Researcher: What is the target here?

Modeller: A phosphoesterase, one of the enzymes that cleave phosphate ester bonds. The sequence in hand may be only one domain of it.

Target sequence: MKIGLISDTHDNIRNIEIATEIFAERKVDLIIHAGDITTPEAVEAFSDSIRVIGVLGNNDVDIKGLTNAFQKIKGELRGDFCEIEQDGLLIAVYHGTEFKRRESIIQSGKYDVVVYGHTHKTENNIVGNKTMVINPGTANGWFFGYRATAAILDTITKECEFVDL

Researcher: And the binder we start from is a nanobody of 121 residues, numbered straight along the chain rather than by an antibody scheme.

Starting binder sequence: QVQLVESGGGLVQAGGSLRLSCAASGFTYTIEGGAWYRQAPGKEREWVAAIMWSGGTTRYADSVKGRFTISRDNAKNTVYLQMNSLKPEDTAVYYCNVRFPISRRRTADYWGQGTQVTVSA

Here is the predicted structure of the unmutated complex.
Amino acid sequence: MKIGLISDTHDNIRNIEIATEIFAERKVDLIIHAGDITTPEAVEAFSDSIRVIGVLGNNDVDIKGLTNAFQKIKGELRGDFCEIEQDGLLIAVYHGTEFKRRESIIQSGKYDVVVYGHTHKTENNIVGNKTMVINPGTANGWFFGYRATAAILDTITKECEFVDL
Amino acid sequence: QVQLVESGGGLVQAGGSLRLSCAASGFTYTIEGGAWYRQAPGKEREWVAAIMWSGGTTRYADSVKGRFTISRDNAKNTVYLQMNSLKPEDTAVYYCNVRFPISRRRTADYWGQGTQVTVSA
């Protein structure tokens, strides 16, 4: 399966729409949002054609509005941390707000993949000869002085490709 | 034909203030946002602040939070940086960066030529 990874969209509706189109063209089956979304309108920009699972980041304060918006697109907001099992991979999703918690999740050796955000910098590394650590970067990009990016994870090949937005 | 004209730089004593302006012209697109970067001698260019045009949402580098304020005037297509409580460490060439949506999937960033800010002890 192909999983779209996106984070730190910070209300950039235009780039959310671009990412969703790229994910559809690339036949992505599931989108994971690693947090800092930050509005119901930004959630609704994903449309309901590809299932979206999200976690909360440190700037996601309208929890009720975000939860309702996820339901409207037939997705799910899963608090500040979640685990997803897909094709035999155990995937952790955490925004990364607390450095010590992020490192504990990564170093636990429990997960095949850890997806995080917060730093706005892309990452694709292997830790402990097992755990693939992925940061898709910021989908907003320019607003933080970075390039706008997302990522596509292939759960069969265990490869991660970054895409520019 | 897009032009960015920066102004407001100069020499100021520590604790002083300056206001930078960046006027954009030569385009018909709506500005998506404006930003300021700076580059001190021997260092890489660093992001300072950004503002989204539509909602006016702002972000700042930690080193300038509480001292600098980015703003814009939509009618004048101008981005401002109000710099208060200036420190010698703020000495740099300040660059304006303005982003335009060219098409549905494409943006273009334009840079000013830079304006020198020098903060003496």
């Amino acid at each position: 399966m192909k999983i779209g990874l996106i984070s730190d969209t910070h209300d950039n509706i235009r780039n959310i729409e671009i990412a969703t189109e790229i994910f559809a063209e690339r036949k992505v089956d599931l989108i994971i949002h690693a947090g800092d979304i930050t509005t119901p309108e930004a959630v609704e920009a994903f449309s309901d054609s590809i299932r979206v699972i999200g976690v909360l980041g440190n700037n996601d304060v309208d929890i009720k509005g975000l939860t309702n918006a996820f339901q409207k697109i037939k997705g799910e907001l899963r608090g500040d941390f979640c685990e997803i099992e897909q094709d035999g991979l155990l995937i952790a999703v955490y925004h990364g707000t607390e450095f010590k918690r992020r490192e504990s999740i990564i170093q636990s050796g429990k997960y095949d993949v850890v997806v995080y955000g917060h730093t706005h910098k892309t990452e694709n590394n292997i830790v402990g000869n097992k755990t693939m650590v992925i940061n898709p970067g910021t989908a907003n990009g320019w607003f933080f002085g970075y390039r706008a990016t997302a990522a596509i994870l292939d759960t069969i090949t265990k490869e991660c490709e970054f895409v520019d937005l | 034909q897009v032009q960015l004209v920066e102004s407001g730089g100069g020499l100021v004593q520590a604790g002083g203030s300056l206001r930078l302006s960046c006027a954009a012209s030569g385009f018909t697109y709506t500005i998506e946002g404006g930003a300021w970067y700076r580059q001190a001698p021997g260092k890489e260019r660093e992001w300072v602040a950004a503002i989204m045009w539509s909602g006016g949402t702002t972000r700042y580098a930690d080193s300038v939070k509480g001292r600098f304020t980015i703003s814009r005037d939509n009618a004048k297509n101008t981005v401002y940086l109000q710099m208060n409580s200036l420190k010698p460490e703020d000495t740099a060439v300040y660059y304006c960066n303005v982003r335009f949506p060219i098409s549905r999937r494409r943006t273009a960033d334009y840079w000013g030529q830079g304006t020198q800010v020098t903060v003496s002890a």

Researcher: Where on the target does it sit?

Modeller: On two neighbouring features. One is an aromatic patch made by the target's W142, F143 and F144, with G145 beside it. The other is a charged helix carrying the target's R14 and E21. In the starting model, the binder's CDR2 leans on the aromatic patch through A50, M52, T57 and R59, while its CDR3 reaches the helix, where R104 and R105 pair with the target's E21. Every structure here, and every gain, loss or tie in binding, is a computed estimate, not a measurement.

Researcher: Take E32 in CDR1 first. Is predicted binding to the target preserved in the E32->W variant?

Modeller: No, it's predicted to be reduced, so the template stays as it is. In the template, the binder's E32 only grazes the target's R14. The model can't settle on a placement for W32, so its new contacts are unknown. A likely reason is that tryptophan removes a negative charge from beside a positive arginine.

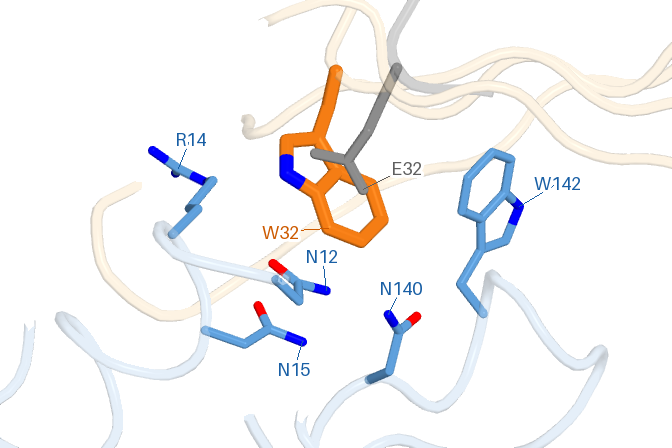
E32->W in close-up, with the old side chain in gray, the new one in orange and target residues including R14, N15 and W142 in blue. Each close-up shows one of several predicted models, with close polar atoms joined by dashes; the description keeps to bonds found in a majority of the models.

Researcher: Next door in CDR1 is a glycine. Does G33->I increase, decrease or leave unchanged the predicted binding?

Modeller: Decreased, by the prediction, and G33 stays. The glycine lies lightly against the target's W142, and the isoleucine variant has no reliable pose. The probable problem is size: isoleucine puts a bulky side chain where there was none.

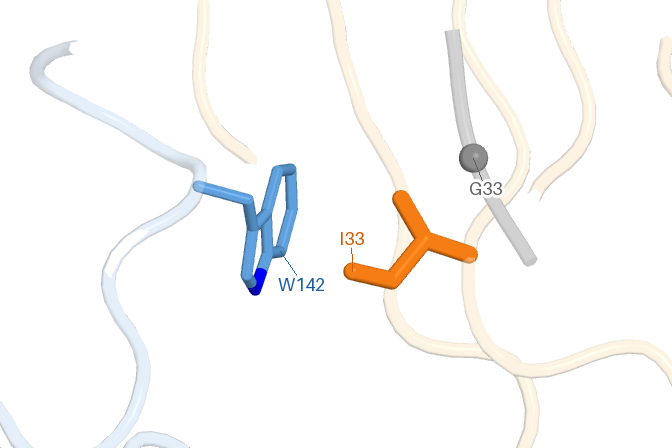
G33->I in close-up, with the target's W142.

Researcher: Now the far end of CDR3. Does D109->S raise predicted binding?

Modeller: It doesn't; it is expected to lower it, so the aspartate is kept. D109 makes only slight contact with the target's W142, and the serine version isn't placed with confidence. So slight a contact doesn't explain the loss.

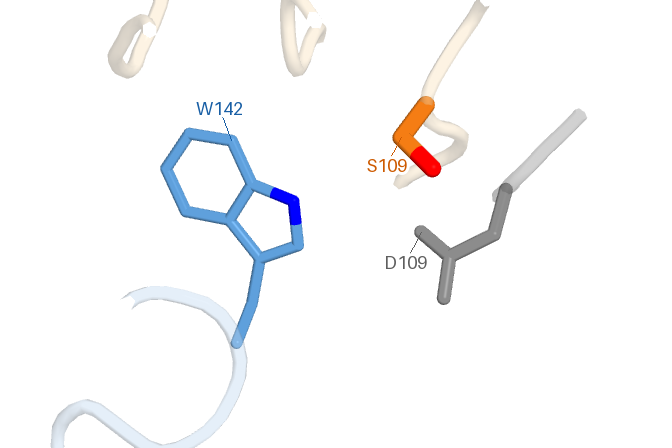
D109->S in close-up, with the target's W142.

Researcher: The next variant has two replacements, I51->A in CDR2 and S103->E in CDR3. Would ordering it give me a better binder than the template?

Modeller: No, a worse binder, according to the model, and neither replacement is kept. I51 brushes the target's W142 and F143, and S103 hydrogen-bonds to the target's R14 through its own backbone. No dependable pose comes back for the pair. The two changes are tested only together, so the loss can't be assigned to either, and the contacts don't settle it.

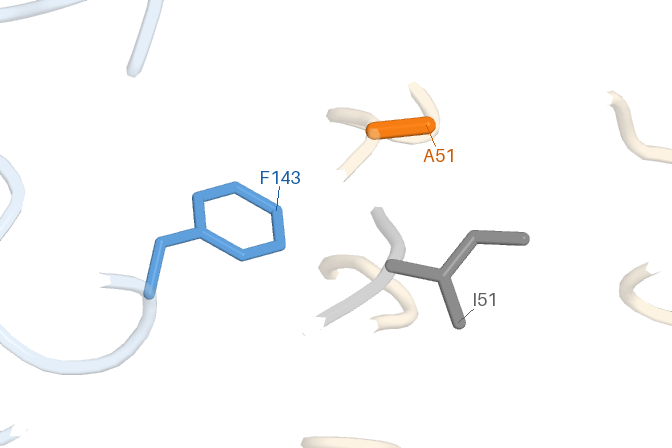
I51->A in close-up, with the target's F143.

Researcher: Staying in CDR2, what does M52->L do to predicted binding?

Modeller: It strengthens it, by a large predicted margin, and L52 joins the template. Methionine and leucine are both nonpolar, and both rest against the target's F143. The variant even gives up a hydrogen bond from the backbone of the binder's R106 to the target's R14. The listed contacts therefore don't account for the gain; they show only that leucine keeps the right kind of surface against the phenylalanine.

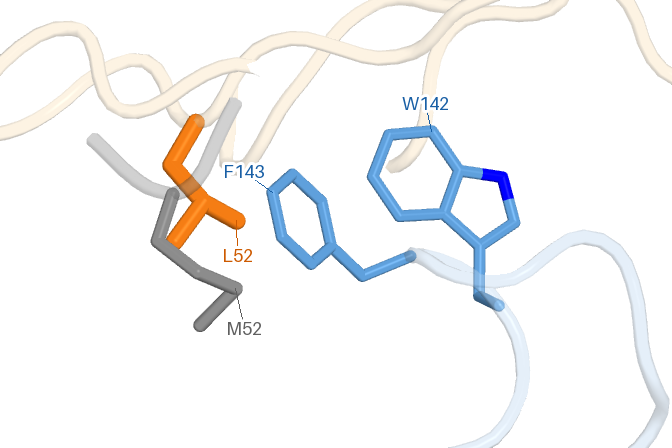
M52->L in close-up, with the target's W142 and F143.

Researcher: Suppose position 52 changes again, L52->Y, together with G34->R in CDR1. Does that render the binder less effective in the predictions?

Modeller: Yes, much less effective, so L52 and G34 remain. Before the change, G34 lightly touches the target's W142 and L52 covers F143. Afterwards the model offers no trustworthy placement. Both new side chains are far larger than the old ones, so crowding is a fair guess, but the pair doesn't show which one matters more.

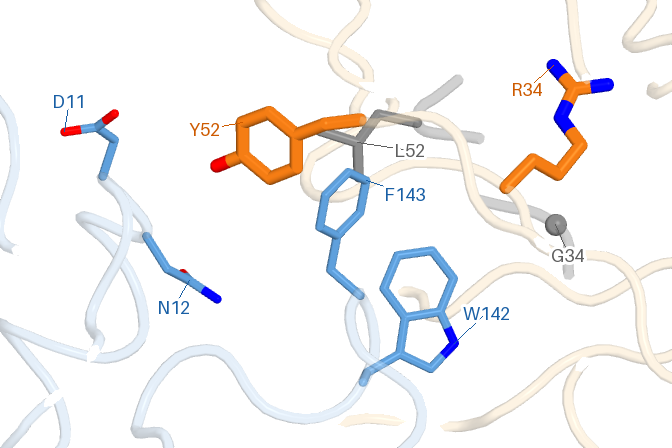
L52->Y and G34->R in close-up, with target residues including W142 and F143.

Researcher: Another pair: Y29->G in CDR1 and R105->Y in CDR3. Is predicted binding preserved?

Modeller: No, it's sharply reduced in the prediction, and both original residues stay. Y29 has no steady contact with the target. R105 lies against the target's I18 and forms a salt bridge with its E21. The variant's pose is uncertain. Losing the arginine's positive charge beside that glutamate may contribute, though the glycine change can't be ruled out as the cause.

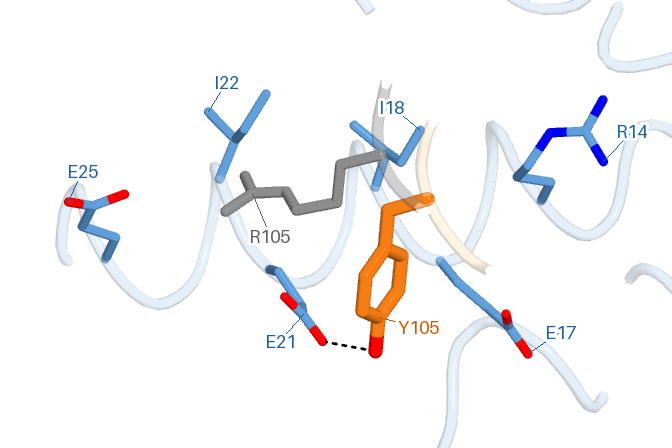
R105->Y in close-up, with target residues including R14, I18 and E21.

Researcher: Back to CDR2. Does A50->F increase, decrease or leave unchanged the predicted binding?

Modeller: Decreased, and by a lot in the model, so A50 stays. The small alanine sits directly against the target's F143. With phenylalanine, the model loses its confident pose. The natural inference is that a large ring doesn't fit where a methyl group did.

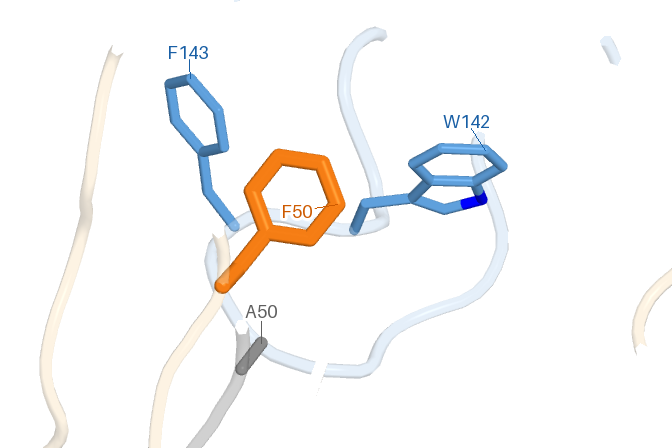
A50->F in close-up, with the target's W142 and F143.

Researcher: In CDR3, does N97->I raise predicted binding?

Modeller: It doesn't; it lowers it heavily, by the model's estimate, and the asparagine is retained. N97 hydrogen-bonds to the target's W142. The isoleucine variant isn't confidently placed, but its side chain is purely nonpolar and can't make that bond, which probably counts against it.

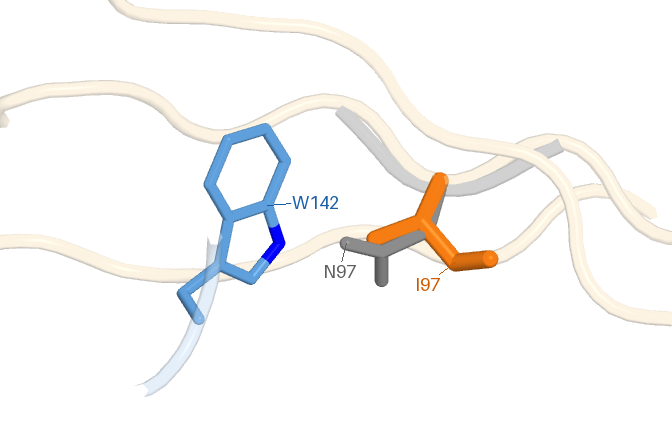
N97->I in close-up, laid onto the earlier design's pose, with the target's W142.

Researcher: Two CDR3 replacements together, then: P101->I and T107->Y. Would ordering that variant give me a better binder than the template?

Modeller: Yes, a better binder, the model predicts, and both I101 and Y107 are carried forward. P101 has no steady contact beforehand, whereas I101 lies against the target's R14. T107 already touches R14; Y107 keeps that contact and adds hydrogen bonds to the target's R14 and N15. The backbone of S103 also regains its hydrogen bond to R14, while the binder's E32 loses a salt bridge with the same arginine. The larger side chains probably cover more of R14, but the gain belongs to the pair, not to either one.

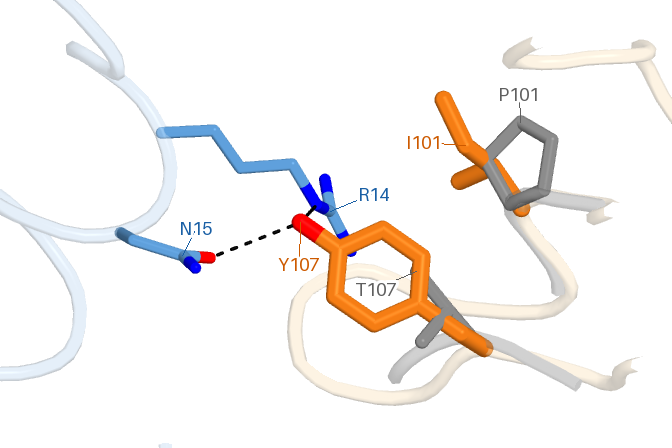
T107->Y and P101->I in close-up, with the target's R14 and N15.

Researcher: R14 is positively charged. What does Y107->D do to predicted binding?

Modeller: It weakens it, by the prediction, so Y107 stays. D107 does form a salt bridge with the target's R14, and the binder's R104 gains one with the target's E17. Gone are the tyrosine's hydrogen bonds to R14 and N15 and its packing against R14. It seems that charge pairing alone doesn't make up for what the larger, aromatic side chain provides.

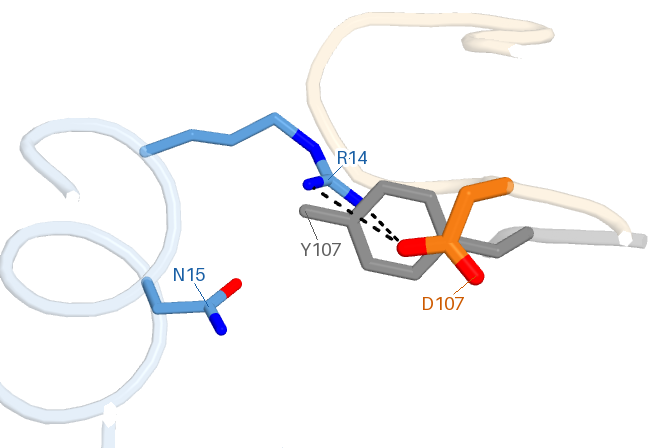
Y107->D in close-up, with the target's R14 and N15.

Researcher: Next, T57->L in CDR2 with D109->L in CDR3. Does this render the binder less effective in the predictions?

Modeller: Yes, far less effective, and T57 and D109 are both kept. Yet the contacts hardly move: residue 57 still rests on the target's F143, and residue 109 still only skims W142. They don't explain the size of the drop, and the pairing hides which replacement causes it.

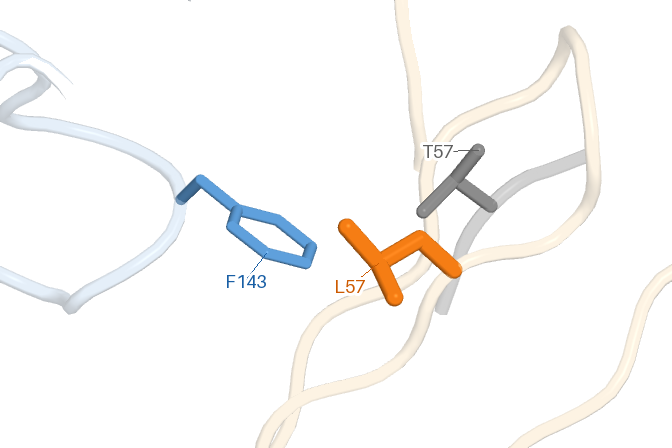
T57->L in close-up, with the target's F143.

Researcher: Also in CDR2, is predicted binding preserved in the R59->Y variant?

Modeller: Preserved and improved, in the model's estimate, so Y59 enters the template. R59 lies over the target's F143 and F144. Y59 does too, and it also reaches N140 and hydrogen-bonds to the backbone of the target's H10. Around it, E32 regains its salt bridge with the target's R14 and touches F143, and W47 hydrogen-bonds to the backbone of F143. Some contacts go in exchange: T57 on F143, the S103 backbone bond to R14, and the R105 salt bridge with E21. A plausible reason for the gain is that tyrosine brings both an aromatic ring for the phenylalanines and a polar hydroxyl.

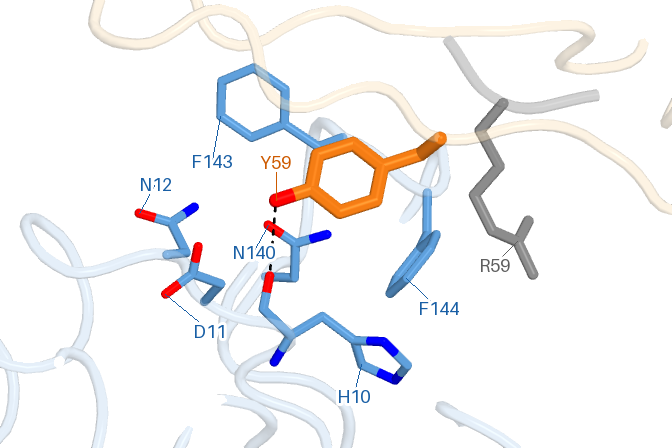
R59->Y in close-up, with target residues including H10, N140, F143 and F144.

Researcher: Y29 in CDR1 comes up again, this time alone. Does Y29->F increase, decrease or leave unchanged the predicted binding?

Modeller: Decreased, with a large predicted loss, so Y29 stays. Neither side chain holds steady contact with the target, so the effect looks indirect. Elsewhere, E32 loses its salt bridge with the target's R14, and Y59 no longer touches N140. One unfavorable feature also eases, since the binder's R104 is no longer so close to the like-charged R14. The only chemical difference is the tyrosine's hydroxyl, which may help hold the binder's own loops in place.

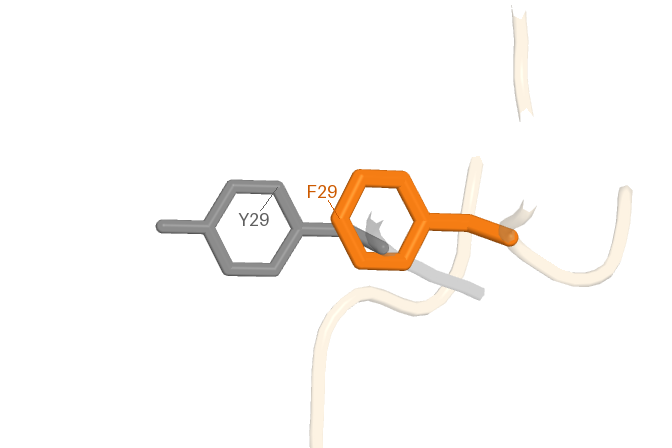
Y29->F in close-up, where no target residue is near enough to be drawn.

Researcher: Does the same kind of swap at position 59, Y59->F, raise predicted binding?

Modeller: It doesn't; it's predicted to lower it, and Y59 holds its place. F59 still covers the target's F143 and F144, but the hydrogen bond to H10's backbone and the contact with N140 disappear. W47 also loses its bond to the backbone of F143. The ring is retained, so the missing hydroxyl is the likely cost.

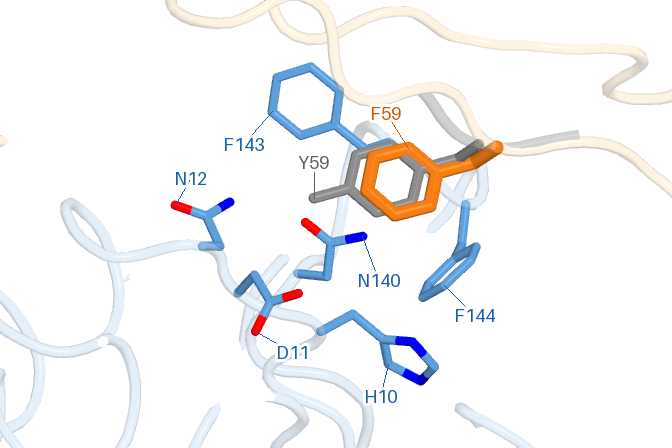
Y59->F in close-up, with target residues including H10, N140, F143 and F144.

Researcher: What about a lighter touch in CDR3: would ordering I101->V give me a better binder than the template?

Modeller: No, a worse binder, the model suggests, so I101 remains. Valine still rests on the target's R14, as isoleucine does. It's slightly smaller, so it may cover the arginine less fully.

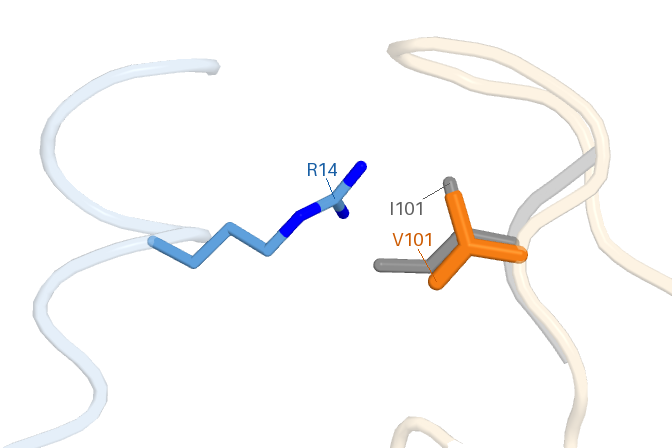
I101->V in close-up, with the target's R14.

Researcher: And a larger side chain nearby: what does V98->F do to predicted binding?

Modeller: It weakens it, by the model's reckoning, and V98 is kept. Residue 98 makes only marginal contact with the target's W142 either way. The changes are in its neighbours: W47 loses its hydrogen bond to the backbone of the target's F143, and R105 loses one to the backbone of D164. The added bulk may be disturbing them.

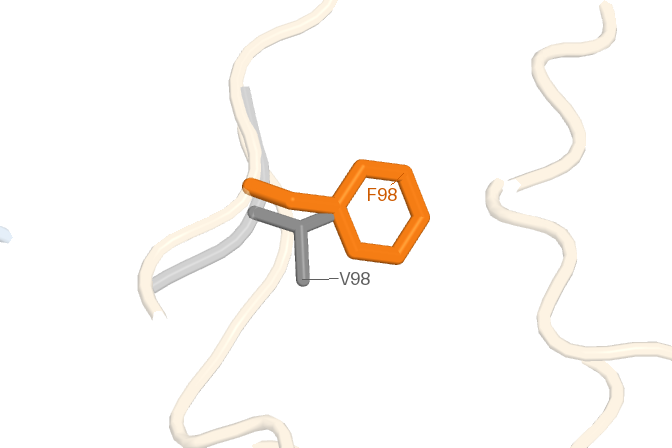
V98->F in close-up, where no target residue is near enough to be drawn.

Researcher: Now Y59->R, which restores the starting residue, alongside I102->G in CDR3. Does this render the binder less effective in the predictions?

Modeller: Yes, much less effective, so Y59 and I102 both stay. Y59 has its contacts with the target's H10, N140, F143 and F144 to lose, while I102 has no steady contact. The pose can't be trusted. Arginine lacks tyrosine's aromatic ring, which fits the earlier preference at 59, but how much the glycine adds is unknown.

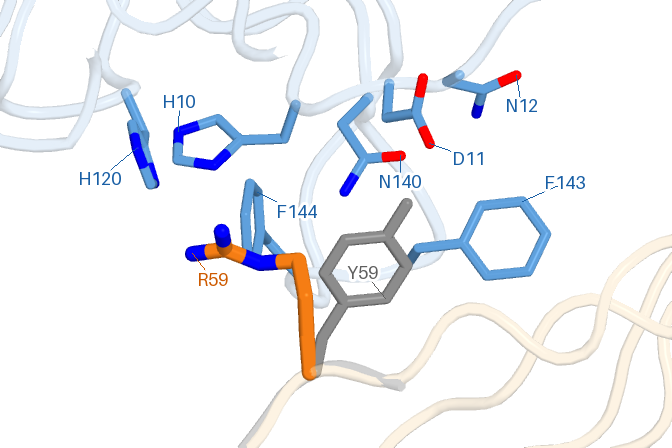
Y59->R in close-up, laid onto the earlier design's pose, with target residues including H10, N140, F143 and F144.

Researcher: So which design comes out best overall?

Modeller: The template as it now stands, with L52, Y59, I101 and Y107 in place of the starting residues. It's predicted to bind far better than the starting design, and its modelled interface is confident. Whether it binds in reality remains unknown.

Final binder sequence: QVQLVESGGGLVQAGGSLRLSCAASGFTYTIEGGAWYRQAPGKEREWVAAILWSGGTTYYADSVKGRFTISRDNAKNTVYLQMNSLKPEDTAVYYCNVRFIISRRRYADYWGQGTQVTVSA

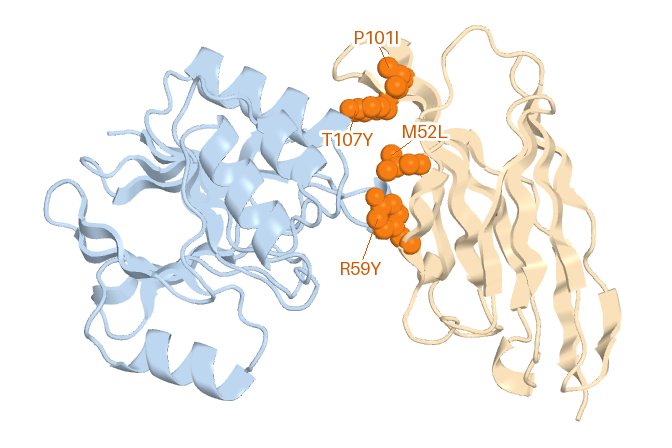
The whole final complex, with the target in pale blue, the binder in pale orange and the side chains that differ from the start as orange spheres.

Researcher: What does this target want from a binder?

Modeller: For the aromatic patch, the predictions favor snug, mostly nonpolar contact. Position 50 should stay small, since alanine fits and phenylalanine doesn't. Position 52 favors leucine over methionine; tyrosine there fares badly, though only alongside another change. Position 59 wants tyrosine, with both its ring and its hydroxyl, because phenylalanine and arginine each do worse. Position 97 favors asparagine, which can hydrogen-bond to the target's W142, over isoleucine.

Researcher: And the charged helix?

Modeller: Around the target's R14, the predictions favor isoleucine at 101 over the smaller valine, and tyrosine at 107 over aspartate, even though aspartate forms a salt bridge. E32 is better left acidic than made tryptophan. R104 pairs with the target's E21 in the final model, but no variant tests it. R105 also looks worth keeping, with less certainty, as it changes only together with Y29.

Researcher: What should I avoid?

Modeller: Bulk at G33 and V98, and any assumption that residues with little contact are free to change. Y29 touches nothing steadily, yet losing its hydroxyl is predicted to be costly. D109 barely meets the target, yet serine there is predicted to hurt. The evidence against changing G34, I51, T57, I102 and S103 is weaker, because each is altered only as part of a pair.